# Mutating a nanobody against a DUF4398 domain-containing protein

The starting design was a 125-residue nanobody modelled across a largely helical surface of its target, a DUF4398 domain-containing protein from unclassified Deltaproteobacteria.

Target sequence: MSVEGHRPFHVYWGGALLVVLLLSCTTQRETARGPAGPSTPEEQVAAVKEAVEKAIVAETWPRAEAGLDALRLIEPDVDAHQTRLRWVKRRRAVAEVFQEVEGLLESGAWLAARTRLETLKDRELDPEDEVERERLLLRVEEVKAPEW

Starting nanobody: QVQLVESGGGSVQAGGSLRLSCAASGNSFRVYSMGWFRQGPGKEREGVASINTIDGKTYYTDSVKGRFTISQDNAKNTIYLQMNSLKPEDTAMYFCAGGRGILWGPYNPELADYWGRGTQVTVSS

Folding the sequences together gives this model.
Amino acid sequence: MSVEGHRPFHVYWGGALLVVLLLSCTTQRETARGPAGPSTPEEQVAAVKEAVEKAIVAETWPRAEAGLDALRLIEPDVDAHQTRLRWVKRRRAVAEVFQEVEGLLESGAWLAARTRLETLKDRELDPEDEVERERLLLRVEEVKAPEW
Amino acid sequence: QVQLVESGGGSVQAGGSLRLSCAASGNSFRVYSMGWFRQGPGKEREGVASINTIDGKTYYTDSVKGRFTISQDNAKNTIYLQMNSLKPEDTAMYFCAGGRGILWGPYNPELADYWGRGTQVTVSS
């Protein structure tokens, strides 16, 4: 495990303790304790990146946002983290509107649902959010139309 | 489902150029990463180049850096691979791939959810 942890963390170990730990770790097959979670800074970053990727696939935007916030702090010089964070925040805000609209439609409040959906009218939406907005607008008309 | 269709393959002399295209169709609005893989005769499939469609970040395997360029169109449903200074070692079936996750480095085939049928590139000496 320590083989690829090249950041200066090896250097900050105390002298005598570090020597004993390094001698004990020369047989890397013995280190069964470490895999409970990531043990090096590089492994910690990789684990957060994997968590963000899974959150995006699952559309759990608050988790994706939290992971990207952490990455911005850990790797502040990586511009992509901020770009991706802005994208996730947009997706989260839109998803929250959709969740509110779903609840309004379930309670029969079609006018409030339509009004809430109209707040998205002037926003640039990702393609799948545009599809969802159109689906919900059709559902508004179905809930409204019982008088037919 | 998403369908990926490659084009632009063919035969070329060493030192020549080819441009591959891959168009995503169907329910492609959740394809956040796209890329190219290749498989030479008797070899394992390997990643060549990839791009995040959200921010345009690109990644390349070392053997093609400086020679190959991946890009995407403005609608973000088509990617291209410009292949310059081609070598006989570049001979392979080239596959387009796409995925619903974002990329943090070179494309891992386990991250690809969709695959094209491939297009053959042959570089003769």
């Amino acid at each position: 495990m320590s083989v690829e942890g090249h950041r200066p963390f090896h250097v900050y170990w105390g002298g005598a303790l570090l020597v004993v730990l390094l001698l004990s770790c020369t047989t890397q097959r013995e280190t069964a304790r470490g895999p409970a979670g990531p043990s090096t800074p590089e492994e910690q970053v990789a684990a957060v990146k994997e968590a963000v990727e899974k959150a995006i696939v699952a559309e759990t935007w608050p988790r994706a946002e939290a992971g990207l916030d952490a990455l911005r702090l850990i790797e502040p010089d990586v511009d992509a983290h901020q770009t991706r964070l802005r994208w996730v925040k947009r997706r989260r805000a839109v998803a929250e509107v959709f969740q509110e609209v779903e609840g309004l439609l379930e309670s029969g409040a079609w006018l409030a649902a339509r009004t809430r959906l109209e707040t998205l009218k002037d926003r640039e939406l990702d393609p799948e959010d545009e599809v969802e907005r159109e689906r919900l607008l059709l559902r508004v008309e179905e809930v409204k139309a019982p008088e037919w | 489902q998403v369908q990926l269709v490659e084009s632009g393959g063919g035969s070329v002399q060493a030192g020549g150029s080819l441009r591959l295209s891959c168009a995503a169709s169907g329910n492609s609005f959740r394809v956040y990463s796209m890329g190219w893989f290749r498989q030479g005769p008797g070899k394992e499939r390997e990643g060549v180049a990839s791009i995040n469609t959200i921010d345009g970040k690109t990644y390349y395997t070392d053997s093609v850096k400086g020679r190959f360029t991946i890009s995407q169109d403005n609608a973000k449903n088509t990617i291209y691979l410009q292949m310059n200074s081609l070598k006989p070692e570049d001979t392979a079936m080239y596959f387009c791939a796409g995925g619903r996750g974002i990329l943090w480095g070179p494309y891992n085939p386990e991250l690809a959810d969709y695959w094209g049928r491939g297009t053959q590139v042959t570089v003769s000496s």

All structures and effects on binding here were computed, and none was measured. Numbering is sequential along each chain, without an antibody scheme.

In the nanobody's CDR1 loop, F29 and R30 met the region around target E128, while Y32 lay against target I56 and W87. In CDR2, I54 touched target W87 and D55 formed a salt bridge with target R84. In CDR3, W104 nestled among target K49, V52, L71, H81 and R84.

## Trial 1: Y32->F, K57->T, R100->Q, L111->D

With these mutations, the nanobody was predicted to bind far more loosely than the start. Phenylalanine lacks the hydroxyl through which Y32 hydrogen-bonded to target R91 and E128, and glutamine replaced an arginine resting on target V57. No reliable pose emerged to distinguish the causes.

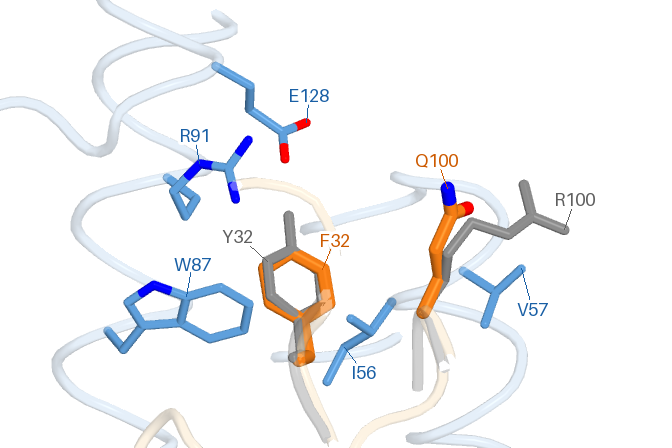
Y32->F and R100->Q on the earlier pose near target I56, V57, R91 and E128, with old side chains gray, new ones orange and target residues blue. Only one of the repeated predictions is pictured each time, with dashes for its possible hydrogen bonds; the text counts only contacts that most of the models share.

## Trial 2: F29->Y, Y32->D, D55->W, I102->W

This variant brought a large predicted loss of affinity. It removed Y32's ring and the charge pairing D55 with target R84, while enlarging the other two side chains. Its placement was uncertain, leaving lost contacts and crowding both plausible.

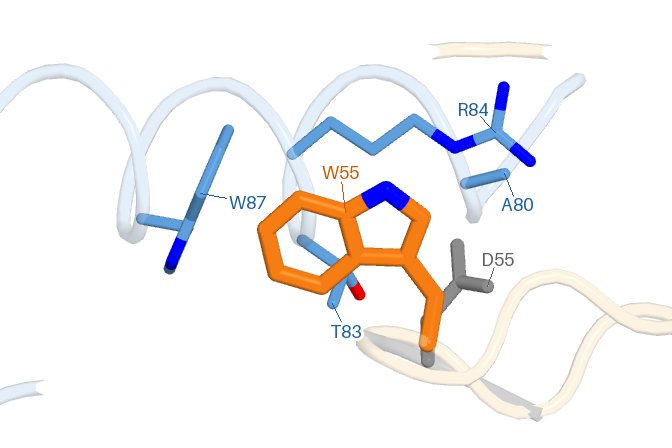
D55->W on the earlier pose beside target A80, T83, R84 and W87.

## Trial 3: S28->T, K57->S, N108->K, L111->D

These mutations seemed to help predicted binding, and all were carried forward. Binder S57 grazed target A80 and R84, and the other new residues made no lasting contact. Removing a lysine near R84 may have eased repulsion, but the contacts did not clearly explain the gain.

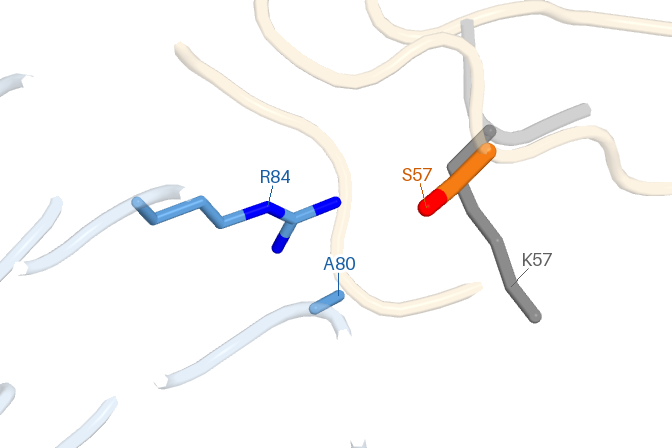
K57->S beside target A80 and R84.

## Trial 4: Y32->L, N52->H

Against the best design so far, this pair was predicted to be much weaker. L32 still touched target W87 but lost tyrosine's contact with I56 and hydrogen bond to R91. Binder H52 settled against target R84, apparently without compensating.

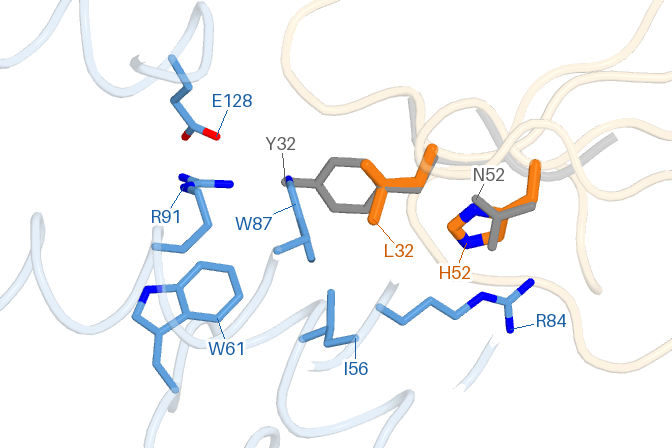
Y32->L and N52->H among target I56, R84, W87 and R91.

## Trial 5: Y32->F, I102->S

Predicted binding after these mutations was far weaker, with no dependable pose. Y32 lost the hydroxyl that reached target R91, and I102 lost the hydrophobic side chain lying on target I56 and R84. Either could have mattered.

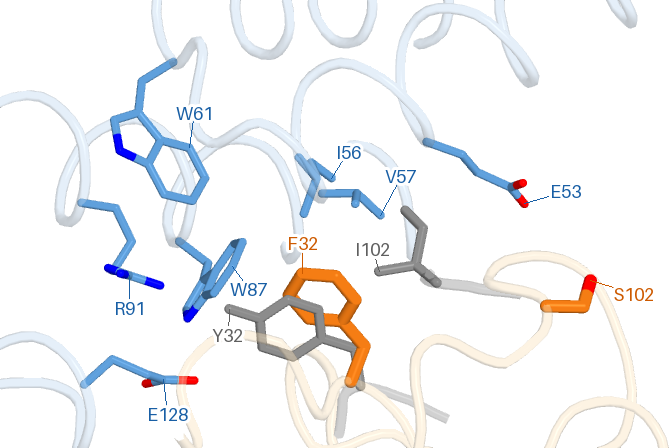
Y32->F and I102->S near target E53, I56, W87 and R91.

## Trial 6: F29->G, D55->I, G101->Y, L103->M

Once these mutations were made, the nanobody was expected to hold the target much more loosely. Glycine removed the ring covering target P127, E128 and V131, and isoleucine could not pair with target R84's charge. The complex was too uncertain to assign blame.

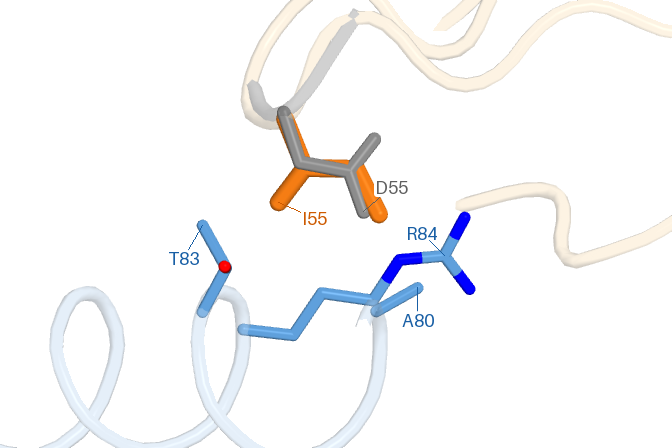
D55->I on the earlier pose beside target A80, T83 and R84.

## Trial 7: N27->F, I102->S

This pair gave a predicted affinity gain and became the best design so far. S102 exchanged isoleucine's packing for a backbone hydrogen bond to target E53, while F27 made no persistent contact. CDR1 also shifted: T28 and R30 hydrogen-bonded through their backbones to target E128, R30 paired with target D126, and F29 left target P127 and V131.

Neither mutation was tested alone, but serine's acceptance here suggested that Y32->F had contributed to the loss in trial 5.

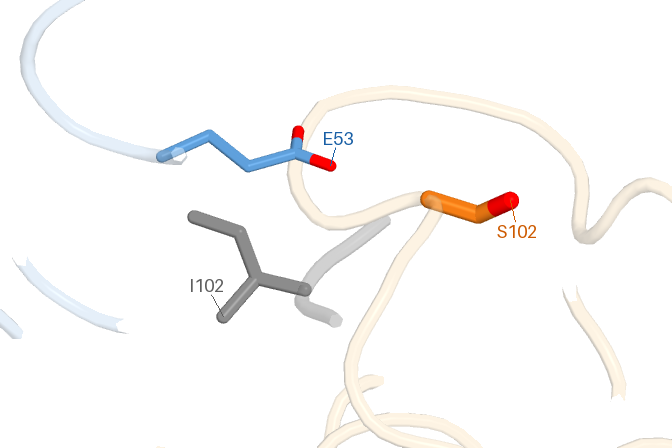
I102->S beside target E53, with the old binder laid onto the new pose.

## Trial 8: F29->L, N52->Q, I54->L, L103->W

These mutations seemed to hurt predicted binding. W103 kept its backbone bonds and added packing on target R84 and W87, but L29 only brushed target E128. T28's bond to target E128 and R30's bridge to target D126 disappeared. Disturbing CDR1 may have outweighed the added contact.

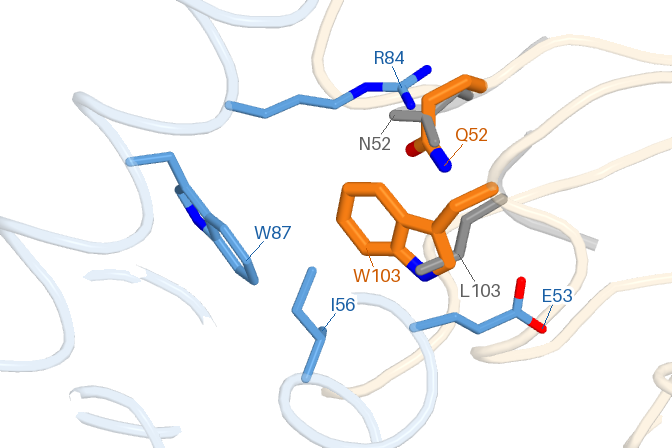
L103->W and N52->Q among target E53, I56, R84 and W87.

## Trial 9: F29->A, N52->L, R100->Y, G101->R

Compared with the best design so far, this variant was computed to be far weaker and could not be placed reliably. R100 had come to form salt bridges with target E59 and E128, which tyrosine cannot make. Alanine also removed F29's ring from target E128, another possible cost.

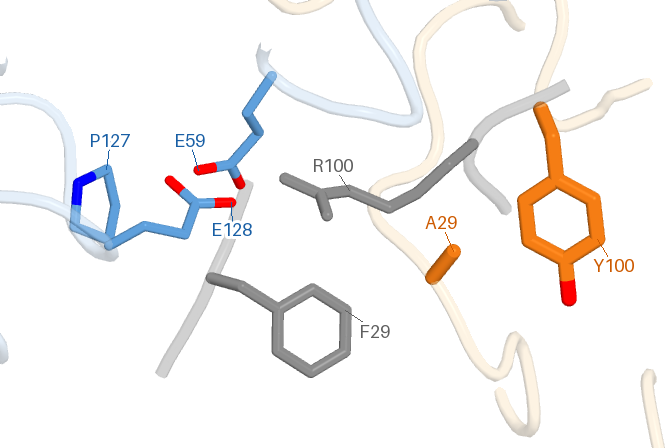
R100->Y and F29->A near target E59, P127 and E128.

## Trial 10: R30->N, D55->L, G101->K, S102->D

Binding after these mutations was predicted to be much weaker. They removed the charges pairing R30 with target D126 and D55 with target R84, and introduced an acid near target E53. Each looked unfavorable, though no trustworthy pose confirmed this.

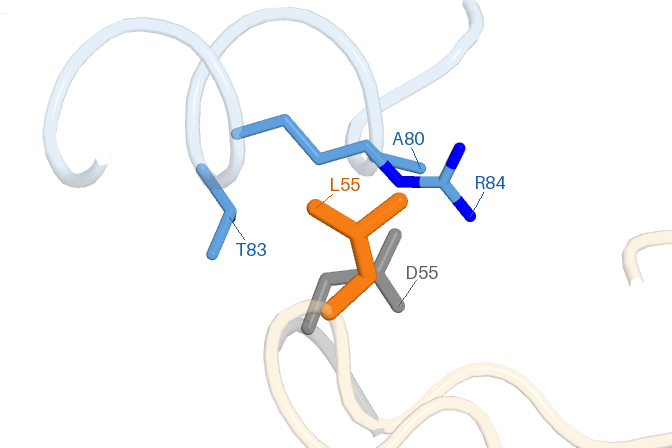
D55->L on the earlier pose near target A80, T83 and R84.

## Trial 11: I54->N, W104->Q

With this pair, the nanobody was modelled as binding far more loosely, in no settled orientation. I54 had rested on target R84 and W87. W104 had filled the pocket lined by target V52, L68 and L71 and hydrogen-bonded to target K49's backbone. Polar amides probably suited these hydrophobic sites poorly.

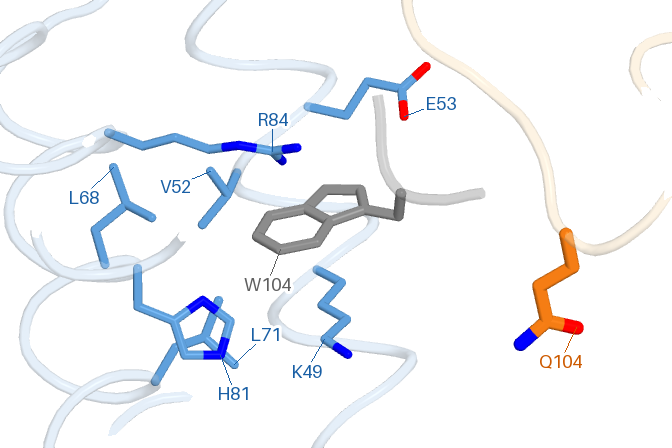
W104->Q on the earlier pose among target K49, V52, L68, L71 and H81.

## Trial 12: R30->Y, I54->L, S57->T, L103->Q

This variant showed a steep predicted affinity loss. Tyrosine could not retain R30's salt bridge to target D126, and glutamine put a polar group where L103 had met target I56. The other mutations were conservative but, without a credible pose, could not be excluded as causes.

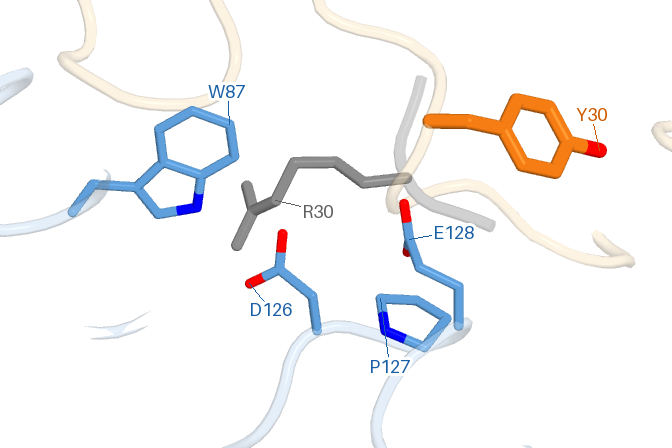
R30->Y on the earlier pose near target D126, P127 and E128.

## Trial 13: T28->N, R30->M

These mutations appeared to hurt predicted binding greatly. M30 kept the backbone bond to target E128 and lay against target P127, but lost the salt bridge to D126. N28 lost threonine's backbone bond to target E128. This acidic stretch seemed to favor polar pairing over added hydrophobic contact.

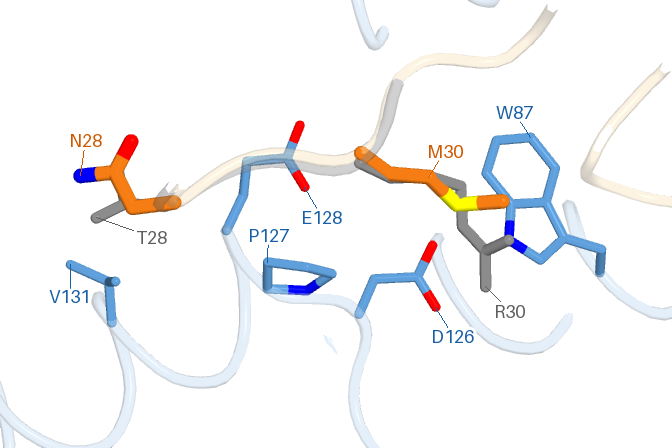
R30->M and T28->N near target D126, P127, E128 and V131.

## Trial 14: I54->V, L103->E

Against the best design so far, this pair was predicted to be much weaker. Valine shortened the side chain touching target W87, while glutamate put a negative charge where leucine had met target E53 and I56. Repulsion was plausible, but the pose was unresolved.

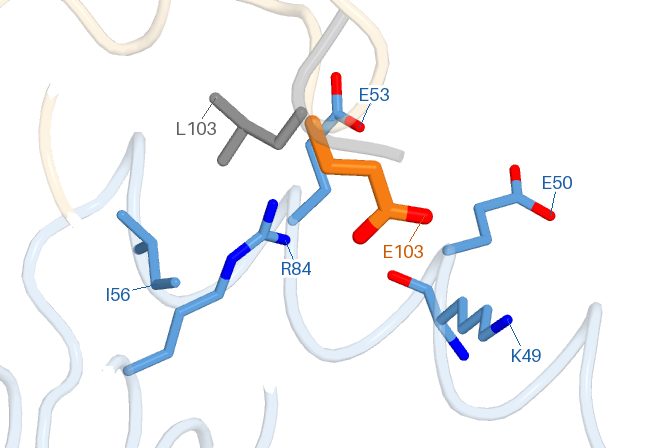
L103->E on the earlier pose near target E53, I56 and R84.

## Trial 15: T28->Y, F29->M, N52->E, L103->Y

Expected binding after these mutations was far weaker. They altered both T28 and F29 at target E128, added an acid near target R84 and enlarged L103 beside target I56. With no convincing pose, the contacts offered no explanation.

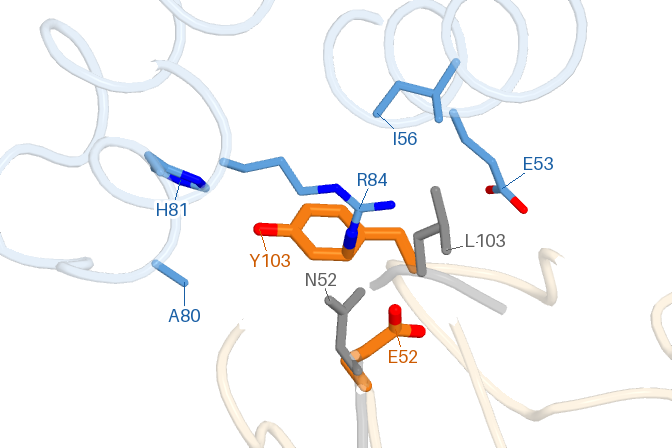
L103->Y and N52->E near target E53, I56, H81 and R84.

## Trial 16: Y32->W, I54->Y, D55->E, L103->R

Given these mutations, the nanobody was predicted to bind much more loosely. All enlarged side chains around target I56, R84 and W87, and R103 added positive charge near R84. Crowding was possible, although the variant's position remained uncertain.

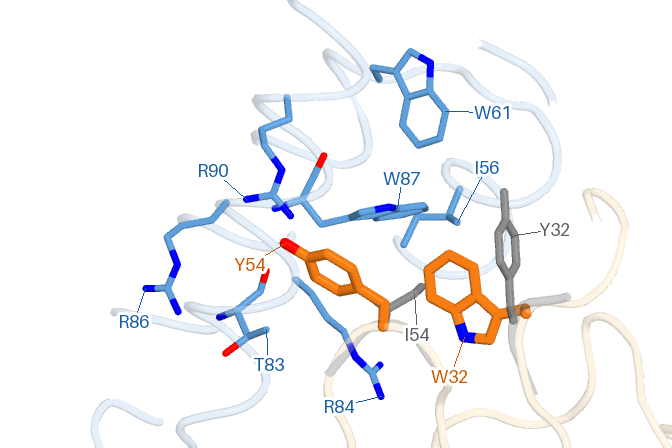
I54->Y and Y32->W on the earlier pose near target I56, R84 and W87.

## Trial 17: D55->W, W104->Q

This pair produced a large predicted affinity loss. The nanobody adopted a different pose, with W55 against target K49, V52 and L71, where W104 had been, and Q104 hydrogen-bonded to target E53. The pocket apparently attracted tryptophan, but D55's salt bridge to target R84 was gone.

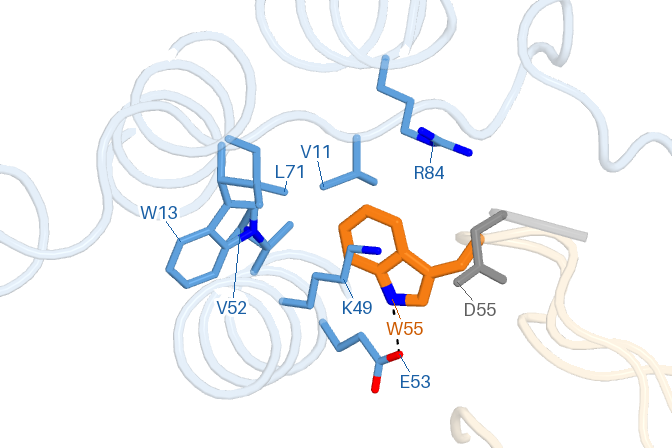
D55->W near target K49, V52, E53 and L71, with the old binder laid onto the new pose.

## The resulting design

The best design overall came from trial 7 and carried N27->F, S28->T, K57->S, I102->S, N108->K and L111->D. It was predicted to bind far better than the start, with moderate confidence in its interface.

Final nanobody: QVQLVESGGGSVQAGGSLRLSCAASGFTFRVYSMGWFRQGPGKEREGVASINTIDGSTYYTDSVKGRFTISQDNAKNTIYLQMNSLKPEDTAMYFCAGGRGSLWGPYKPEDADYWGRGTQVTVSS

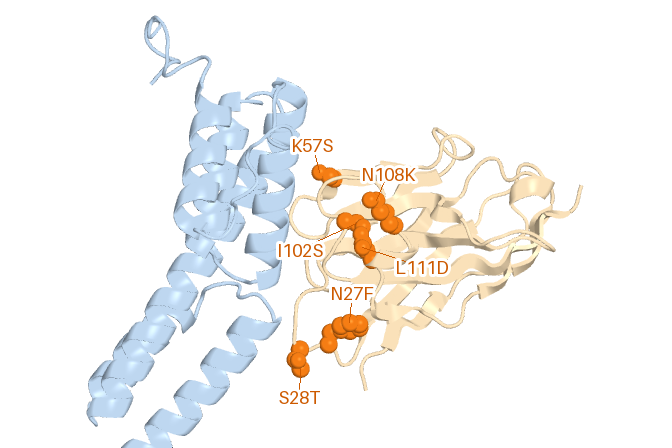
The whole final complex, with the target pale blue, the binder pale orange and side chains differing from the start as orange spheres.

## What this target wants from a binder

The predictions favor a hydrophobic center: binder W104 in the pocket of target V52, L68 and L71, L103 on target I56, Y32 across target I56 and W87, and I54 on target R84 and W87.

Around it they favor complementary charges: binder D55 facing target R84, R30 facing target D126, and R100 facing target E59 and E128. Backbone hydrogen bonds complete the fit, from binder T28 and R30 to target E128, S102 and L103 to target E53, and L103 to target R84.

The predictions argue against replacing Y32 or F29, removing the paired charges, putting polar side chains at binder positions 103 and 104, or enlarging several central residues together. Because every trial combined mutations, these preferences for individual positions remain inferences.